The surface that the binder covers on this carrier domain-containing protein from Actinomycetes is formed by helices and their adjoining loops. It presents aromatic and aliphatic side chains, bordered by polar and charged ones.

The target sequence is: MITRDKITAIIAECMALQEGEGVIDYDTEISIDSFSFVWLQHVLEERFEFELEPPGREVMETLNSARSVHRYLAEISPDSVAAAV

The starting design, a minibinder of 94 residues, is: DAMRRRFIELRLFLKVLKKAAKLAKKKKLEHQLPTLFIFGRRVNQESFGKGEGKVKKILKRLKKELEKEVDKEIASFFIKEMIKYVKQLKKELN

Modelled complex:
Amino acid sequence: MITRDKITAIIAECMALQEGEGVIDYDTEISIDSFSFVWLQHVLEERFEFELEPPGREVMETLNSARSVHRYLAEISPDSVAAAV
Amino acid sequence: DAMRRRFIELRLFLKVLKKAAKLAKKKKLEHQLPTLFIFGRRVNQESFGKGEGKVKKILKRLKKELEKEVDKEIASFFIKEMIKYVKQLKKELN
Repeated sequence: MITRDKITAIIAECMALQEGEGVIDYDTEISIDSFSFVWLQHVLEERFEFELEPPGREVMETLNSARSVHRYLAEISPDSVAAAV
Repeated sequence: DAMRRRFIELRLFLKVLKKAAKLAKKKKLEHQLPTLFIFGRRVNQESFGKGEGKVKKILKRLKKELEKEVDKEIASFFIKEMIKYVKQLKKELN
């Protein structure tokens, strides 16, 4: 089960690899570039056996926080991802 | 179109990262994968808008730096894949 805290941790990894150390929480506004999205896909596949397909342009533009990523993942895979609370 | 480039980068780099991860796993050096990711991002950033001569120079320098940080076989493999990445990205953008 992929939880809010696990998603927040993965996004924190992406930001650390993008700009160095950065403390983020669930609602911190972030910018996810193509490379950070690849890291997200990699982590989800390797650590959670969750295959993430790239979303369309409109969805990609909404992914600006751990919360927004969580909502999207819960929407596409409600059986694997904890409800976005 | 910037979004078109973003999706091409995503698709091409995912292939590079997956191959690098397999090699790192085989050598029991998965902990080096974050360093490869950082270098892949640097290749992408530094090669943006540059001609082939400058790209070769950038990749030569980054290979030497990467060899100081990770396994030499992994570094060589990764840089070879990043050369292909840059060439394919330019091809698809044209």

All structures and binding outcomes described here are computed predictions, not laboratory measurements.

The binder's first helix runs from target Arg57 and Met60 across target Val38 toward His42 and Glu45. Its second helix faces target Leu17, Asp33, Phe35 and Trp39. Each variant carries one substitution in the binder and is compared with the reference, the best design up to that point.

## Variant 1: Asn44Gln

In terms of predicted binding, Asn44Gln makes the binder far inferior to the reference, which is the starting design. Asn44, in the binder's second helix, rests against target Phe35. With glutamine, the binder cannot be placed on the target with confidence. The amide is retained, so the extra methylene group may be hard to accommodate.

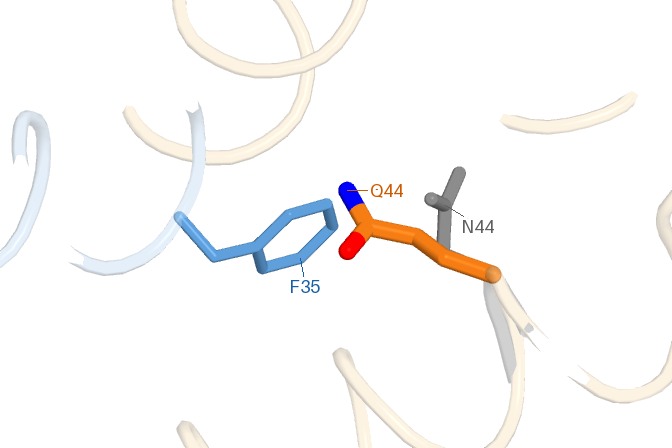
Asn44Gln is overlaid on the earlier design's pose beside target Phe35, with the old side chain gray, the new one orange and target residues blue. These views use one predicted model apiece and draw its polar contacts as dashes; only those that persist from model to model count as bonds in the text.

## Variant 2: Arg4Trp

As for Arg4Trp, the binder is predicted to end up binding far worse. Arg4, in its first helix, only grazes target Arg57, whereas tryptophan packs against that residue. Meanwhile, binder Arg6 loses its packing with target Ser34 and Met60, and binder Phe7 leaves target Gly56. The indole seems to gain its contact at its neighbors' expense.

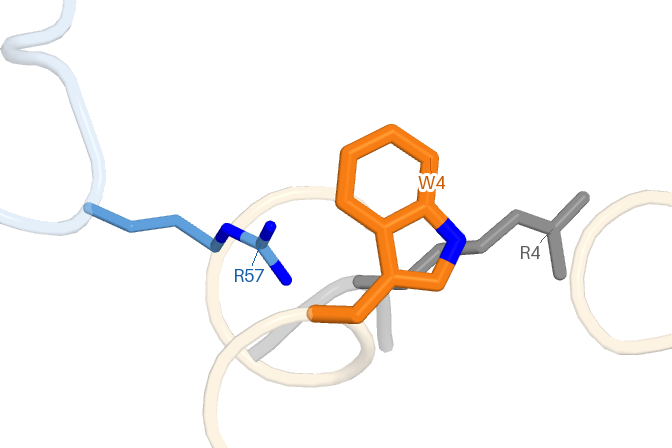
Arg4Trp is shown with target Arg57.

## Variant 3: Arg41Met

The binder bearing Arg41Met underperforms the reference by a wide margin in the prediction. Arg41, in the second helix, forms a salt bridge with target Asp33, hydrogen-bonds to target Ser36 and lies against target Gln18 and Phe35. Methionine offers a long side chain but neither charge nor hydrogen-bond donors, which probably explains why no reliable bound arrangement emerges.

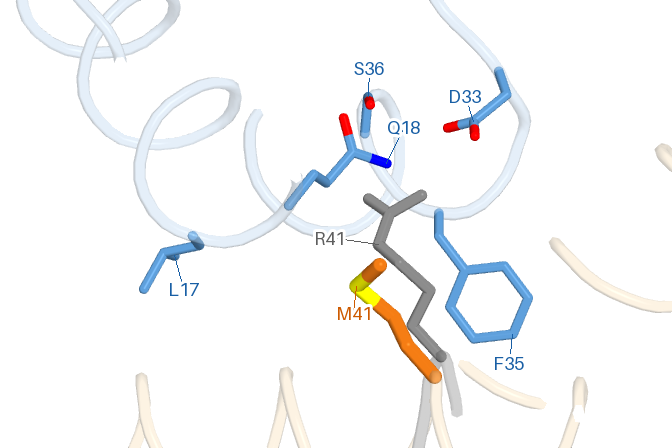
Arg41Met is shown among target Leu17, Gln18, Asp33, Phe35 and Ser36.

## Variant 4: Phe7Trp

Phe7Trp is worth a look, because it severely impairs predicted binding. Phe7, in the first helix, sits against target Pro55, Gly56, Arg57 and Met60. Tryptophan exchanges this packing for a hydrogen bond to the Pro55 backbone. Binder Arg6 also loses its hydrogen bond to the backbone of target Ile32 and its contact with target Met60, suggesting that the larger ring fits poorly.

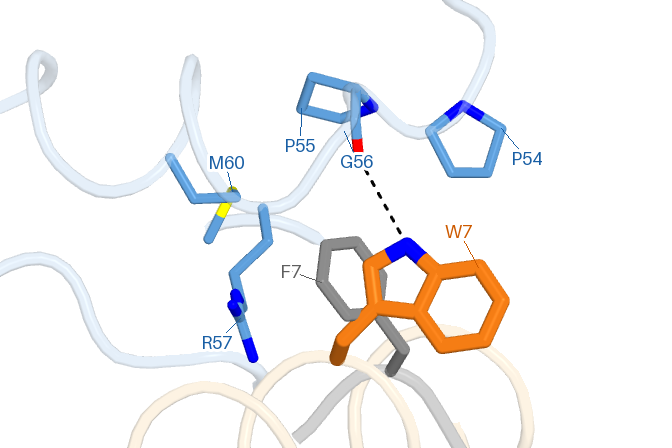
Phe7Trp appears beside target Pro54, Pro55, Gly56, Arg57 and Met60.

## Variant 5: Phe7Met

With Phe7Met, modelled binding stays about where it was. Methionine keeps contact with target Gly56 and Met60 but gives up Pro55 and Arg57. Binder Met3 now reaches target Met60, while binder Arg6 stops packing against target Ser34 and Met60. A flexible nonpolar chain apparently adapts where a bulky indole cannot. The starting design remains the reference.

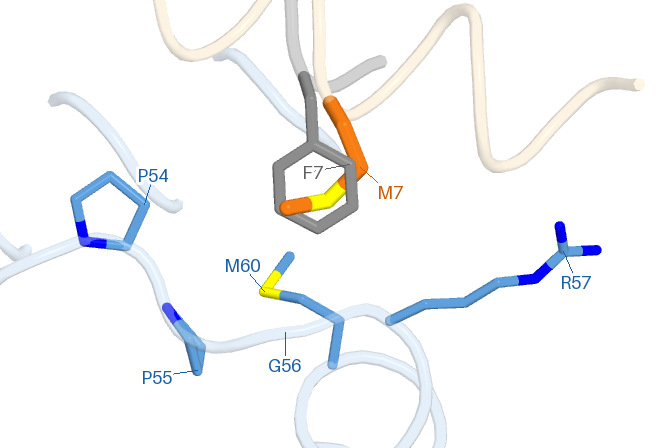
Phe7Met appears beside target Pro54, Pro55, Gly56, Arg57 and Met60.

## Variant 6: Gly40Trp

Gly40Trp is expected to make the binder much inferior to the reference. Gly40, in the second helix, lies just within reach of target Phe35, and the tryptophan variant has no dependable placement on the target. A large ring may obstruct the close approach that glycine permits.

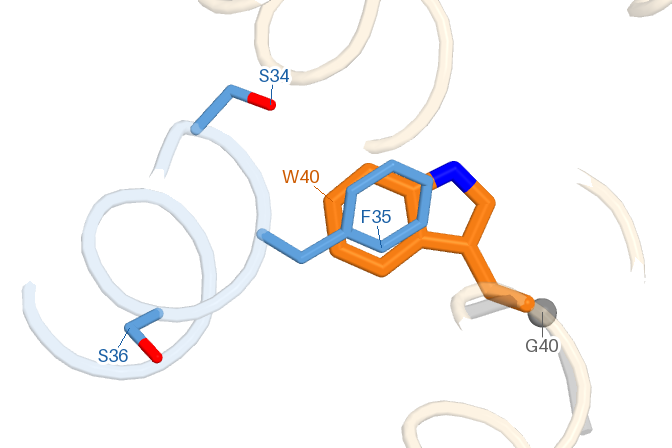
Gly40Trp is overlaid on the earlier design's pose near target Ser34, Phe35 and Ser36.

## Variant 7: Phe37Val

With Phe37Val, the binder ends up with better predicted binding. Valine, in the second helix, touches target Leu17, Phe35 and Trp39, just as phenylalanine does. The differences lie elsewhere. Binder Pro34 now packs against target Leu17, binder Arg41 hydrogen-bonds to that leucine's backbone, and binder Arg6 gains a backbone hydrogen bond with target Ser34.

Some packing is lost, between binder Arg6 and target Ser34 and Met60, and between binder Leu33 and target His42. On balance, the smaller side chain plausibly lets the second helix settle closer. This variant becomes the reference, and Val37 is carried forward.

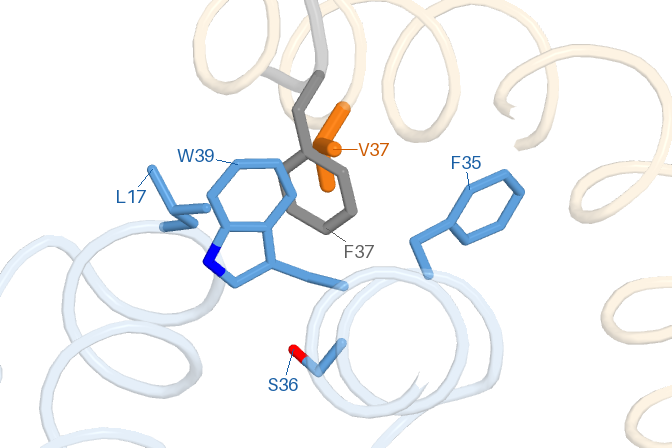
Phe37Val is shown with target Leu17, Phe35, Ser36 and Trp39.

## Variant 8: Asn44Ser

The binder bearing Asn44Ser is predicted to perform like the reference. Serine preserves the contact with target Phe35. Binder Glu9 trades its hydrogen bond to target Ser34 for packing against target Phe35, and binder Leu10 meets target Ser34. Position 44 thus seems to suit short side chains, although the longer glutamine was tested before Phe37Val was present. Asn44 is retained.

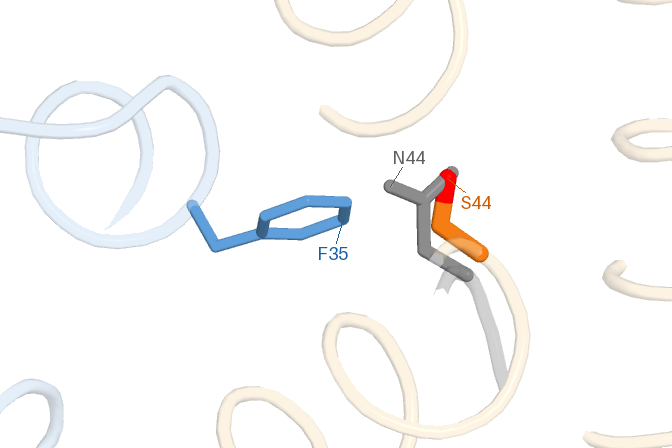
Asn44Ser is shown next to target Phe35.

## Variant 9: Arg6Phe

Arg6Phe deserves attention, because it improves computed binding. In the reference, Arg6 of the first helix hydrogen-bonds to the backbone of target Ile32 and makes a backbone hydrogen bond with target Ser34. Phenylalanine instead packs against target Asp33, Ser34 and Met60. Covering this patch with a ring may be worth more than hydrogen bonds for which water competes. The reference now carries both Phe37Val and Arg6Phe.

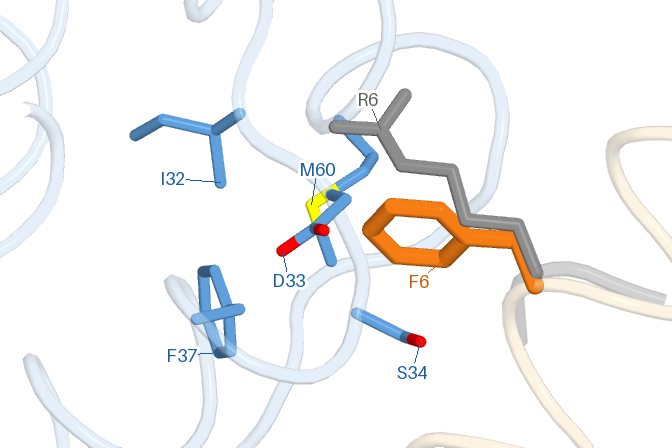
Arg6Phe is shown among target Ile32, Asp33, Ser34, Phe37 and Met60.

## Variant 10: Leu14Arg

With Leu14Arg, predicted binding holds steady. Leu14, in the first helix, contacts target Val38 and Gln41. Arginine maintains this packing and adds a salt bridge to target Glu45. The cost of ordering and partly desolvating a charged side chain may cancel the attraction, and the substitution is not kept.

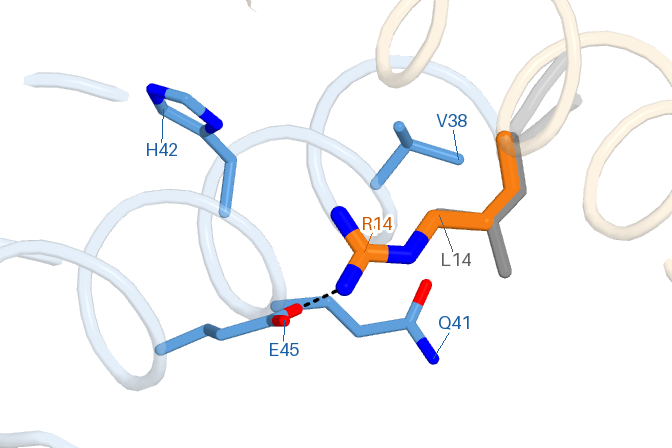
Leu14Arg appears with target Val38, Gln41, His42 and Glu45.

## Variant 11: Phe13Trp

In terms of modelled binding, Phe13Trp leaves the binder on par with the reference. Either ring reaches from the first helix to target Phe35 and Val38. With tryptophan, binder Leu14 loses target Gln41 and binder Val37 loses target Phe35. The extra bulk seems to be absorbed by small adjustments without net benefit, so Phe13 stays.

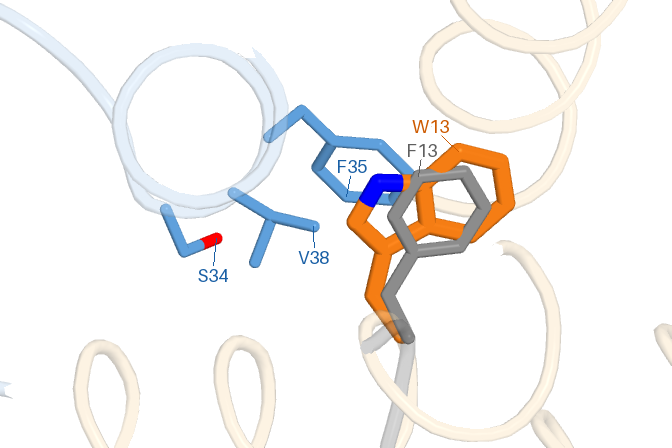
Phe13Trp is shown against target Ser34, Phe35 and Val38.

## Variant 12: Leu10Asn

As for Leu10Asn, the binder is expected to bind about as well as before. Leu10, in the first helix, packs against target Phe37, Val38 and Pro54, whereas asparagine hydrogen-bonds to target Gln41. Other residues may compensate: binder Phe6 gains target Phe37, binder Phe7 gains target Pro54, and binder Leu17 gains target Trp39. The reference is unchanged.

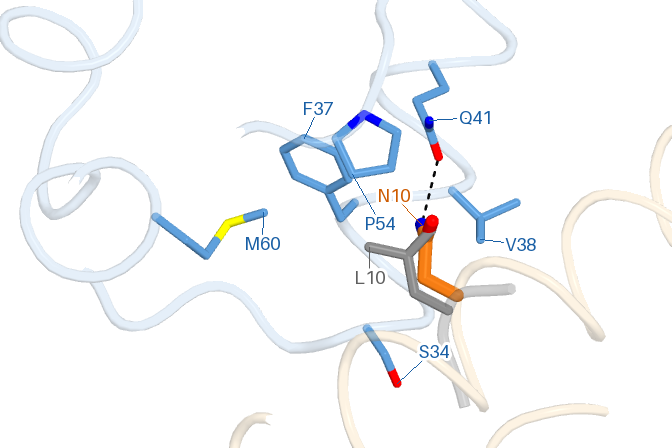
Leu10Asn is shown among target Ser34, Phe37, Val38, Gln41, Pro54 and Met60.

## Variant 13: Ile38Val

The binder bearing Ile38Val roughly matches the reference in the prediction. Both side chains reach from the second helix to target Leu17, so isoleucine's additional carbon appears dispensable. With no clear gain, the binder keeps Ile38.

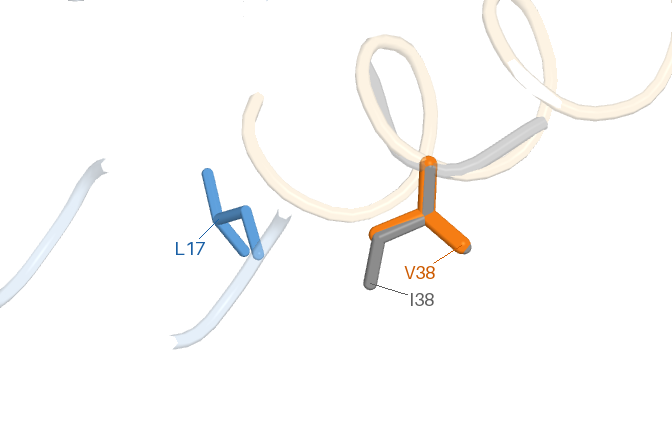
Ile38Val appears next to target Leu17.

## Variant 14: Val37Thr

Val37Thr is instructive, because it hardly moves predicted binding. Threonine keeps valine's contact with target Leu17 but loses target Phe35 and Trp39. Binder Leu17 picks up target Trp39, while binder Leu14 parts from target Gln41. Since threonine resembles valine in shape, compactness may matter more here than a wholly nonpolar surface. Val37 remains in the reference.

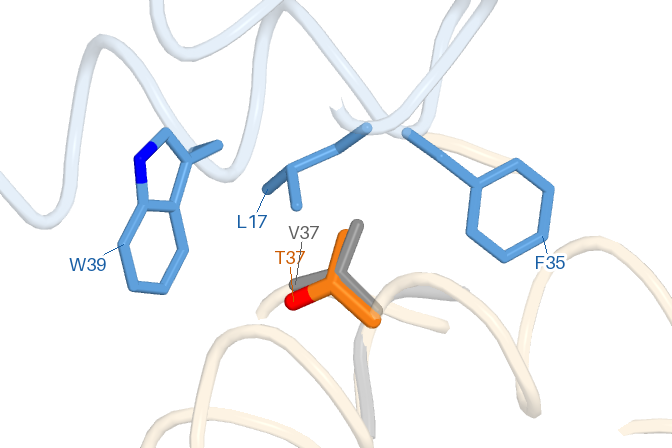
Val37Thr is shown with target Leu17, Phe35 and Trp39.

## Variant 15: Leu14Ile

With Leu14Ile, computed binding stays essentially level. Isoleucine touches target Val38 and Gln41 as leucine does, although binder Leu10 loses target Val38. Leucine, isoleucine and arginine all supply aliphatic carbons, which may be all this site needs. Leu14 is retained.

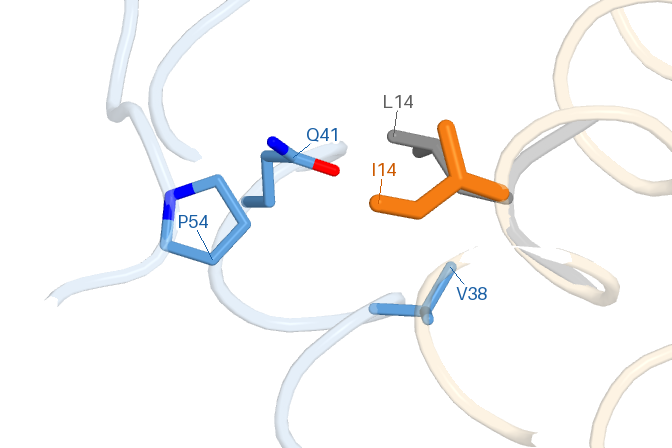
Leu14Ile appears with target Val38, Gln41 and Pro54.

## Variant 16: Glu9Tyr

Glu9Tyr is predicted to leave the binder comparable to the reference. Glu9, in the first helix, hydrogen-bonds to target Ser34, whereas tyrosine only brushes target Ser34 and Phe35. A new backbone hydrogen bond between binder Phe6 and target Ser34 may offset the loss. The substitution is not carried forward.

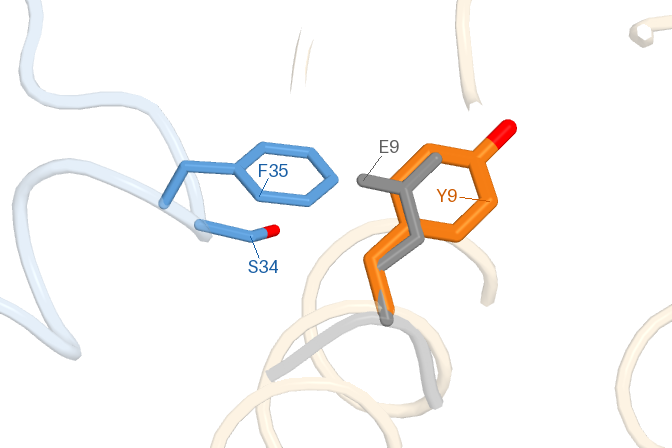
Glu9Tyr is shown beside target Ser34 and Phe35.

## Variant 17: Leu10Ala

With Leu10Ala, the binder ends up with about the same predicted binding. Leucine's packing against target Phe37, Val38 and Pro54 gives way to faint contact with target Ser34, Phe37 and Val38. As with asparagine, binder Phe6, Phe7 and Leu17 gain target Phe37, Pro54 and Trp39, respectively. This repetition suggests that surrounding side chains can make up for a smaller residue. The reference keeps Leu10.

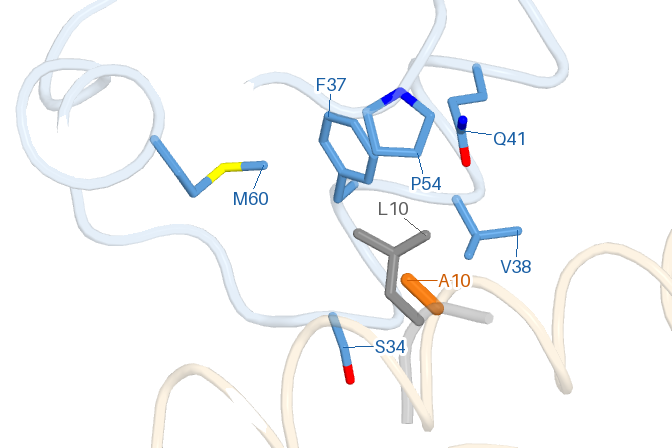
Leu10Ala is shown among target Ser34, Phe37, Val38, Gln41, Pro54 and Met60.

## What the target wants from a binder

The best design overall combines Arg6Phe and Phe37Val and is predicted to bind far better than the starting design.

Its sequence is: DAMRRFFIELRLFLKVLKKAAKLAKKKKLEHQLPTLVIFGRRVNQESFGKGEGKVKKILKRLKKELEKEVDKEIASFFIKEMIKYVKQLKKELN

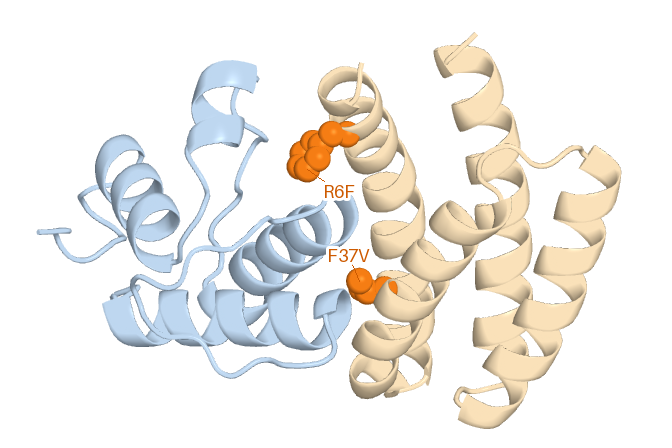
The whole final complex is shown with the target pale blue, the binder pale orange and the side chains introduced by Arg6Phe and Phe37Val as orange spheres.

On the binder's first helix, the predictions favor nonpolar packing around target Met60, with phenylalanine at position 6 and phenylalanine or methionine at position 7. Binder positions 10, 13, 14 and 17 cover target Val38, and those tested allow some freedom. Position 13 accepts phenylalanine or tryptophan, position 14 leucine, isoleucine or arginine, and position 10 even asparagine or alanine. Neither the hydrogen bond from binder Glu9 nor an added salt bridge to target Glu45 appears decisive.

On the second helix, the predictions favor compact valine or threonine at position 37 and isoleucine or valine at position 38, both facing target Leu17. They also favor arginine at position 41, where it engages target Asp33, Ser36 and the Leu17 backbone, and short asparagine or serine at position 44 against target Phe35.

The changes to avoid, each judged in the starting design, are tryptophan at binder positions 4, 7 or 40, glutamine at 44 and methionine at 41. Overall, the predictions favor side chains sized to let both helices lie close to the target while preserving the polar contacts of binder Arg41.